User: The target is a SpoIIAA-like protein from Flavobacteriaceae.

Target sequence: MISIKNTPFYKEAFNELNYSFGNYFLFEGFVVAEINEDVVYSWEKHGKMVSGEIANLYDQNGEDLIYITNRINNYSVNPLGWLQFFKNNYRLKAYGIVTYTKKGYSNTILEKIFMNINIYRYSSLKEAIEWAKITRTSVISAS

Starting minibinder: SEEKRERAYEKVKDALREYSPEDAGWSDEEVKEIARYITSDDEVLEAVEDMNSNDEIMDYLLEFGERKNQ

Structure prediction before any mutation:
């Protein structure tokens, strides 16, 4: 397993958000998140602030954004947070999970119960980023 | 019915409690809220009525979650 900071992809990010609980790497059309060990990720403590800041930086509610979680650390998610995410009118085009164990993937399946979007699992960060680049809504020619 | 939903809630809560300690981090109140949301789904309510083991219930919930990405 590898952090995005230790890959050639890191230089392609146009912005980076660093919090005490994790880091978010902003790319055209997708976001990569790396959450710290032992965090209990919740809407009130984490998701609300991050969602607002990312939506502001991309100037959208996330409808055209792909979200990739690179799960290099053990942390948990309170899946009720997805209900608040959608209630506050945030969206995602797709959700990619990079896990390095079968148990790591199983731990994220409960999140699917709380959301109704396409969720994809990858065993390498490279595969997930390549998928995001193919799937994203491109505006590169306009910029 | 309300009684059937309460039985399903207790079953799912107990199953999640066993699962939650493995993942470390959900408080008892969070487990209760998660169970309440899950058992608001009528399919789940009907499915777990005839289940009596935490392993069976968790296997079902994981399979149910997989189908949500259909």
């Amino acid at each position: 397993m590898i952090s995005i900071k230790n890959t050639p992809f890191y230089k392609e990010a146009f912005n980076e958000l660093n919090y005490s609980f994790g880091n978010y790497f902003l790319f055209e059309g997708f976001v990569v998140a790396e959450i710290n060990e032992d965090v209990v990720y919740s809407w009130e403590k984490h998701g609300k602030m991050v969602s607002g800041e990312i939506a502001n930086l991309y100037d959208q509610n996330g409808e055209d954004l792909i979200y990739i979680t690179n799960r290099i650390n053990n942390y948990s998610v309170n899946p009720l947070g997805w209900l608040q995410f959608f209630k506050n009118n945030y969206r995602l085009k797709a959700y990619g999970i990079v896990t390095y164990t079968k148990k790591g993937y199983s731990n994220t399946i409960l999140e699917k119960i709380f959301m109704n979007i396409n969720i994809y699992r990858y065993s390498s960060l490279k595969e997930a980023i390549e998928w995001a680049k193919i799937t994203r809504t491109s505006v590169i020619s306009a910029s | 019915s309300e009684e059937k939903r309460e039985r399903a809630y207790e079953k799912v809560k107990d199953a999640l409690r066993e699962y939650s300690p493995e993942d470390a981090g959900w408080s008892d109140e969070e487990v209760k809220e998660i169970a309440r949301y899950i058992t608001s789904d009528d399919e789940v309510l009907e499915a777990v009525e005839d289940m009596n083991s935490n392993d069976e219930i968790m296997d079902y919930l994981l399979e149910f979650g997989e189908r949500k990405n259909q």

All structures and binding effects here are predictions from modelled interfaces, not measurements.

What does E33->K do to the binder?

Model: It is predicted to be tolerated, with little change. In helix 2, either side chain rests against target L80, suggesting that charge matters little here. The starting design remains the reference.

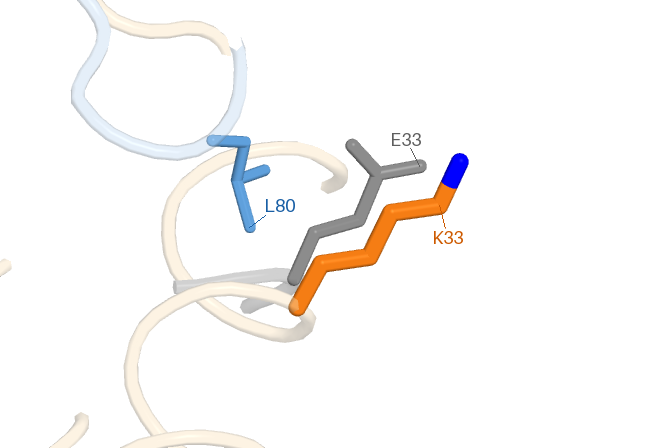
E33->K beside target L80, with the old side chain gray, the new one orange and target residues blue. Throughout, dashed lines are the polar contacts of just the one model drawn; the description keeps to bonds found in a majority of the models.

User: What about Y19->I/E30->K?

Model: The predicted effect is strongly negative. In the reference, Y19 in helix 1 lies against target L110 and E30 hydrogen-bonds to target N78. The variant cannot be placed reliably, and either substitution could be responsible.

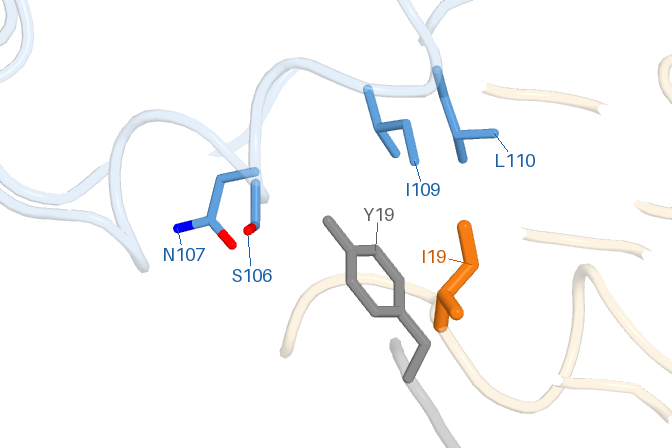
Y19->I near target S106, N107, I109 and L110.

User: And E33->K/L61->V?

Model: This is computed to be favorable and becomes the reference. K33 still meets target L80. In helix 4, L61 grazes target I113, while V61 grazes L110 too; binder I38 loses target F114. Since E33->K alone is neutral, the valine probably contributes, though these contacts hardly explain how.

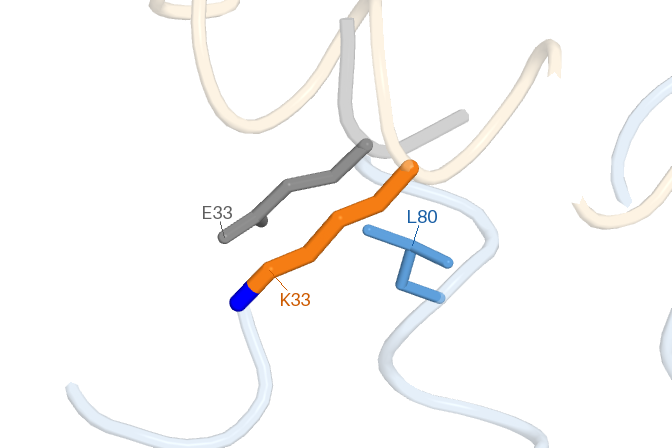
E33->K next to target L80.

User: How does D23->N/W26->L fare?

Model: It is predicted to be severely damaging, with no reliable binding arrangement. D23 in helix 1 only brushes target S76, but loop residue W26 hydrogen-bonds to the target's V77 backbone and covers V77, N78, P79 and L110. Leucine lacks the broad ring and its NH donor, making it the likelier cause.

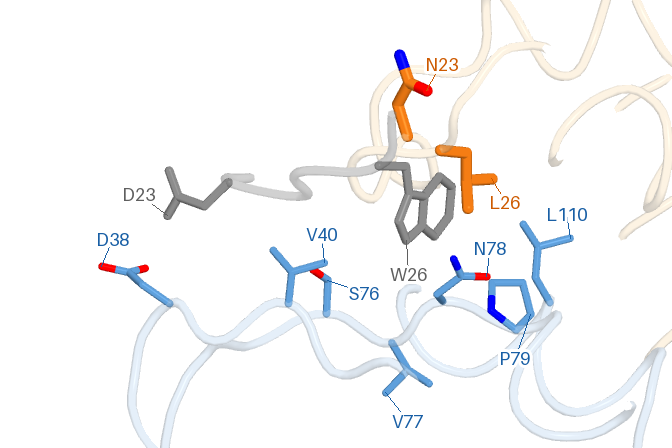
D23->N/W26->L with target V40, S76, V77, N78, P79 and L110.

User: What happens with E22->W/I34->Y?

Model: The pair is computed to be highly unfavorable, and its placement is uncertain. E22 in helix 1 forms a salt bridge with target K103, while I34 in helix 2 nestles against target P79, L80 and F114. Losing the charge or crowding that patch could each hurt.

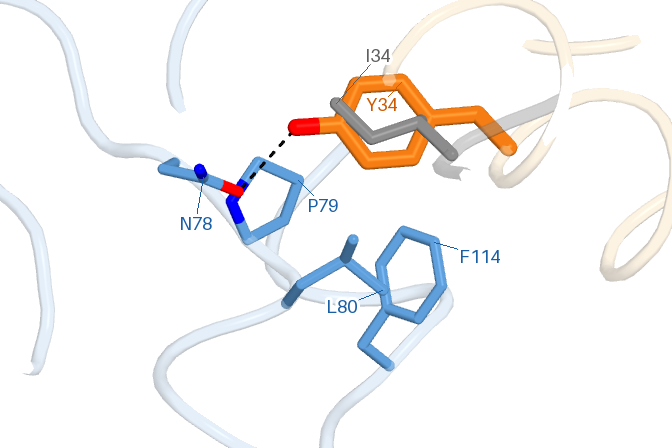
I34->Y among target N78, P79, L80 and F114.

User: And E30->I/K68->Q?

Model: The predicted effect is strongly negative, leaving no dependable model of the complex. Isoleucine cannot reproduce E30's hydrogen bond to target N78. K68, in the closing loop, normally hydrogen-bonds with target K112 and I113. Their shares of the loss cannot be separated.

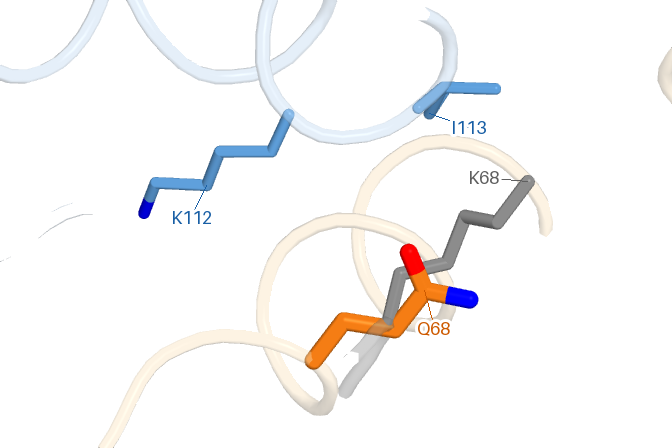
K68->Q beside target K112 and I113.

User: What about W26->I/Y37->F?

Model: This is predicted to be very damaging, with no convincing docked position. Y37 in helix 2 contacts target L83, I113 and F114, and phenylalanine retains its ring. Suspicion therefore falls on again losing W26's bulk and hydrogen bond, though neither substitution is isolated.

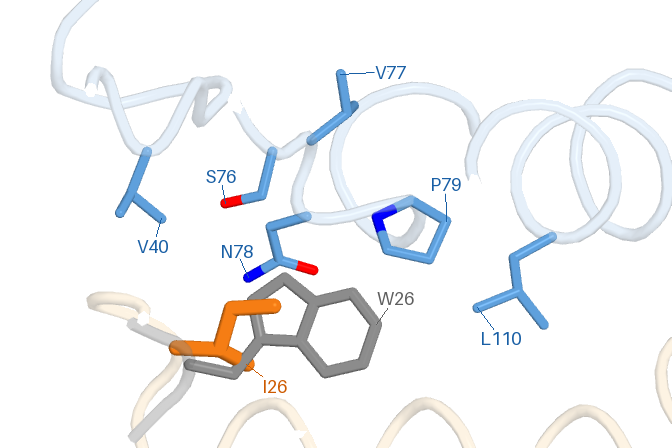
W26->I overlaid on the reference pose, near target V77, N78, P79 and L110.

User: What does E30->D do?

Model: It is predicted to be advantageous and is carried forward. Aspartate keeps the hydrogen bond to target N78 and now packs against L80 instead of N78, although binder L62 loses target L110. The shorter acid may hold that bond with less flexibility.

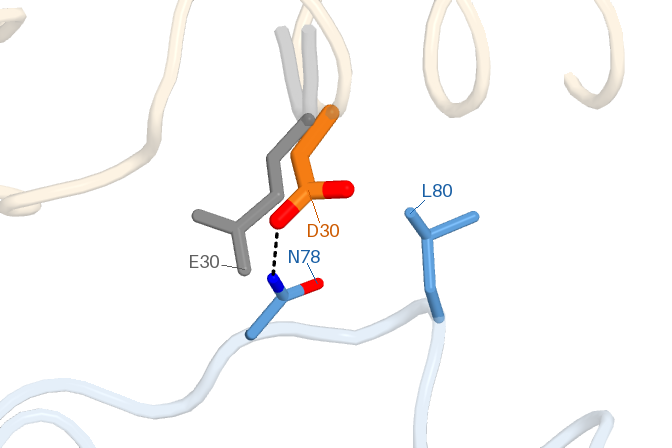
E30->D with target N78 and L80.

User: And K33->P/L62->R?

Model: The computed result is highly unfavorable, and the binder finds no reliable position. K33 contacts target L80, and L62 in helix 4 contacts target I109. Proline may disrupt helix 2, while arginine brings charge to a hydrophobic surface; either could suffice.

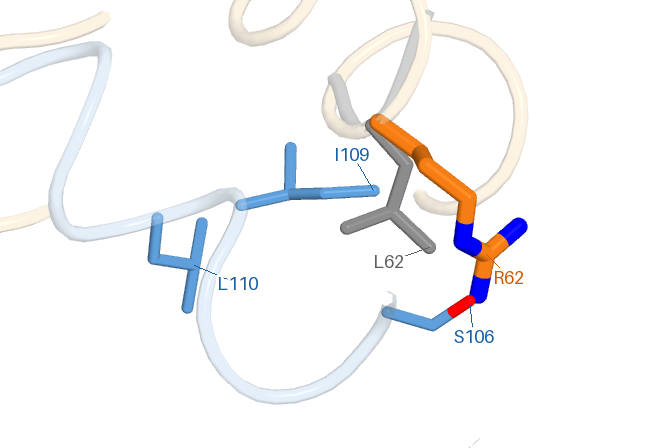
L62->R overlaid on the reference pose, near target S106, I109 and L110.

User: How about Y37->W/F64->Y?

Model: The predicted effect is strongly negative. W37 keeps target L83 and F114 but loses I113, which position 64 in helix 4 touches with either ring. The larger tryptophan may fit poorly, though this pair alone cannot establish that.

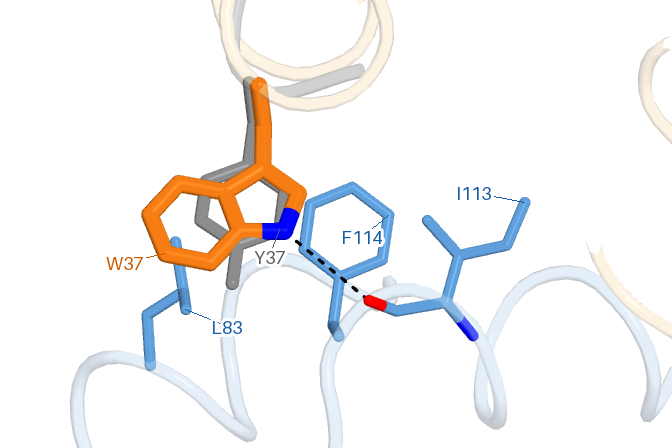
Y37->W with target L83, I113 and F114.

User: What about D23->N/F64->Y?

Model: Here the predicted effect is positive, giving a new reference. N23 brushes target K103 as well as S76, and Y64 stays against target I113. These contacts do not explain the gain. Both substitutions appeared in losing pairs, which now points more firmly to W26->L and Y37->W as the problems.

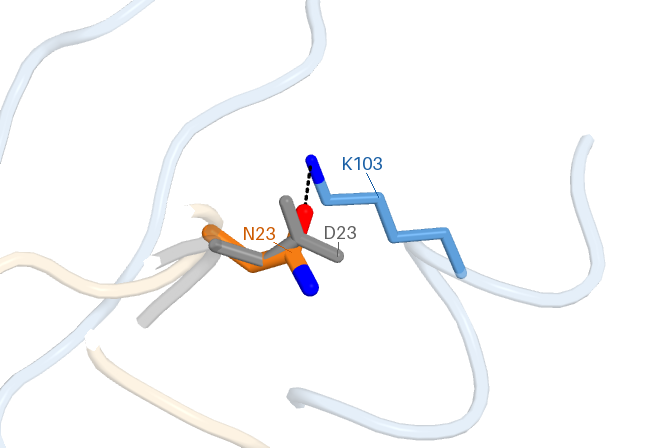
D23->N near target K103.

User: And Y37->D/K68->R?

Model: It is predicted to be severely damaging, with no trustworthy placement. Aspartate replaces the ring covering target L83, I113 and F114 with a small charged group. That seems likelier to hurt than changing K68, which only skims target K112 and I113 in this reference.

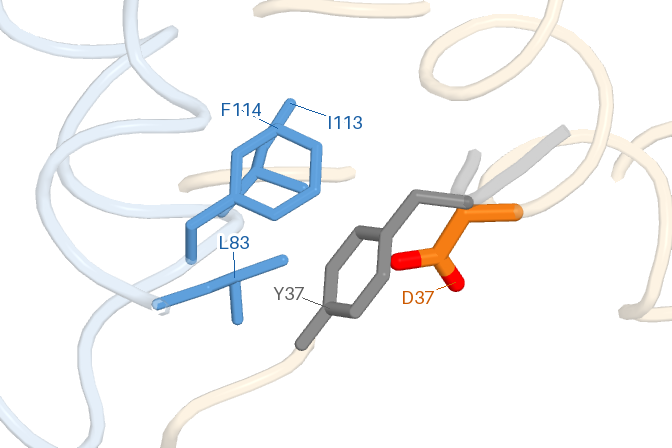
Y37->D facing target L83, I113 and F114.

User: What does I38->L do?

Model: It is computed to be unfavorable, so isoleucine stays. Both side chains reach target I113 from helix 2. The contacts reveal no cause, but isoleucine's branching may fit better.

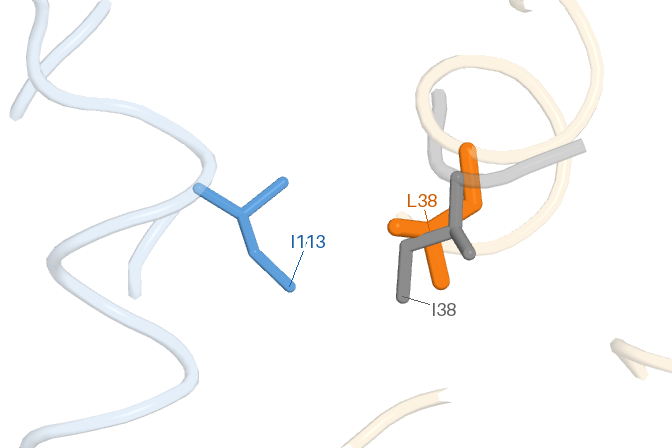
I38->L against target I113.

User: How does I57->V/L62->F fare?

Model: The pair is predicted to be advantageous and becomes the reference. Position 57 in helix 4 makes no lasting target contact either way. F62 adds target S106 to leucine's I109 and L110, while binder W26 loses its packing against V77. The ring's wider coverage plausibly helps, but V57 may contribute.

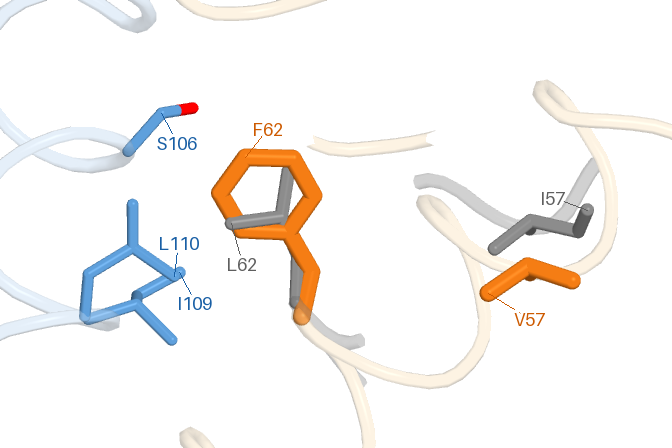
I57->V/L62->F with target S106, I109 and L110.

User: And E29->D/D50->G?

Model: These are predicted to be tolerated, with essentially no change, and the reference stands. Neither position, in helix 2 and a loop respectively, steadily touches the target before or after. Binder M58 gains contact with target L110 without evident benefit.

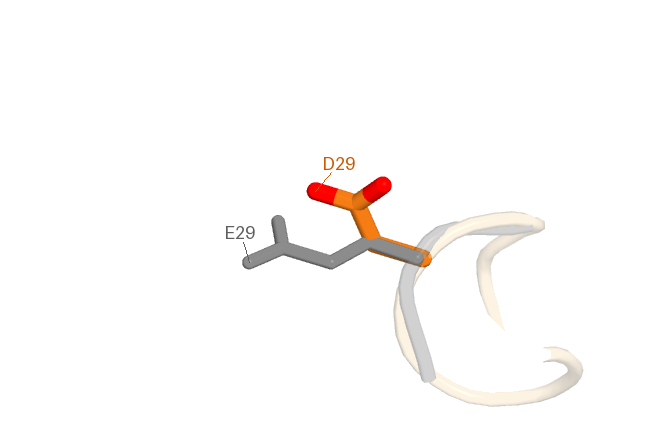
E29->D, with no target residue close enough to draw.

User: What about Y64->F/N69->I?

Model: The predicted effect is strongly negative, so neither is kept. F64 still meets target I113, but I69 loses asparagine's light contact with target K112. Elsewhere, binder Y19 loses target L110 and its hydrogen bond to N107, and F62 loses S106. The binder may shift, though which substitution drives this is unclear.

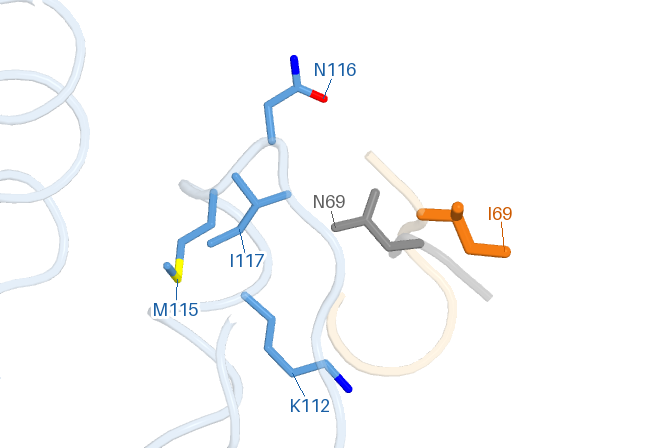
N69->I near target K112, M115, N116 and I117.

User: Which design is best overall?

Model: The one carrying D23->N/E30->D/E33->K/I57->V/L61->V/L62->F/F64->Y. It is predicted to bind far better than the start, with a confidently modelled interface.

Final sequence: SEEKRERAYEKVKDALREYSPENAGWSDEDVKKIARYITSDDEVLEAVEDMNSNDEVMDYVFEYGERKNQ

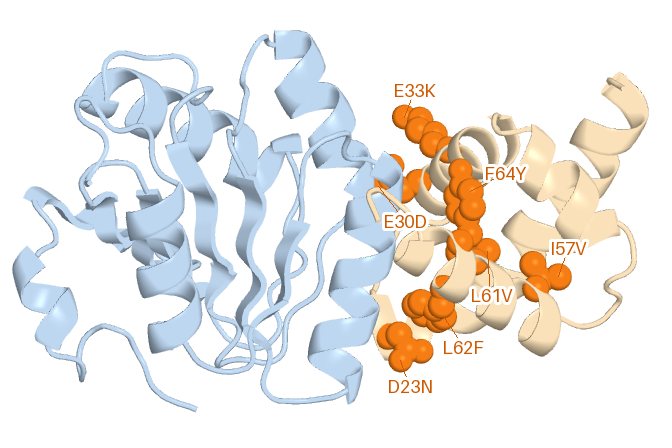
The final complex, with the target pale blue, the binder pale orange and side chains that differ from the start as orange spheres.

User: What does this target want from a binder?

Model: The predictions favor hydrophobic coverage of its helical surface. Binder W26 covers target P79 and L110, I34 meets P79, L80 and F114, and Y37 spans L83, I113 and F114. I38 and Y64 rest on I113, and F62 covers S106, I109 and L110.

Hydrogen bonds frame this patch: binder W26 to the V77 backbone, D30 to N78, Y19 to N107, A24 to S76, E66 to Y105 and K68 to K112. Single substitutions favor aspartate over glutamate at 30 and isoleucine over leucine at 38, while 33 accepts either charge.

On the less certain evidence of paired substitutions, the predictions favor avoiding aliphatic replacements for W26 or Y19, extra bulk at 34 or 37, charge at 37 or 62, proline in helix 2, and loss of the acid at 30.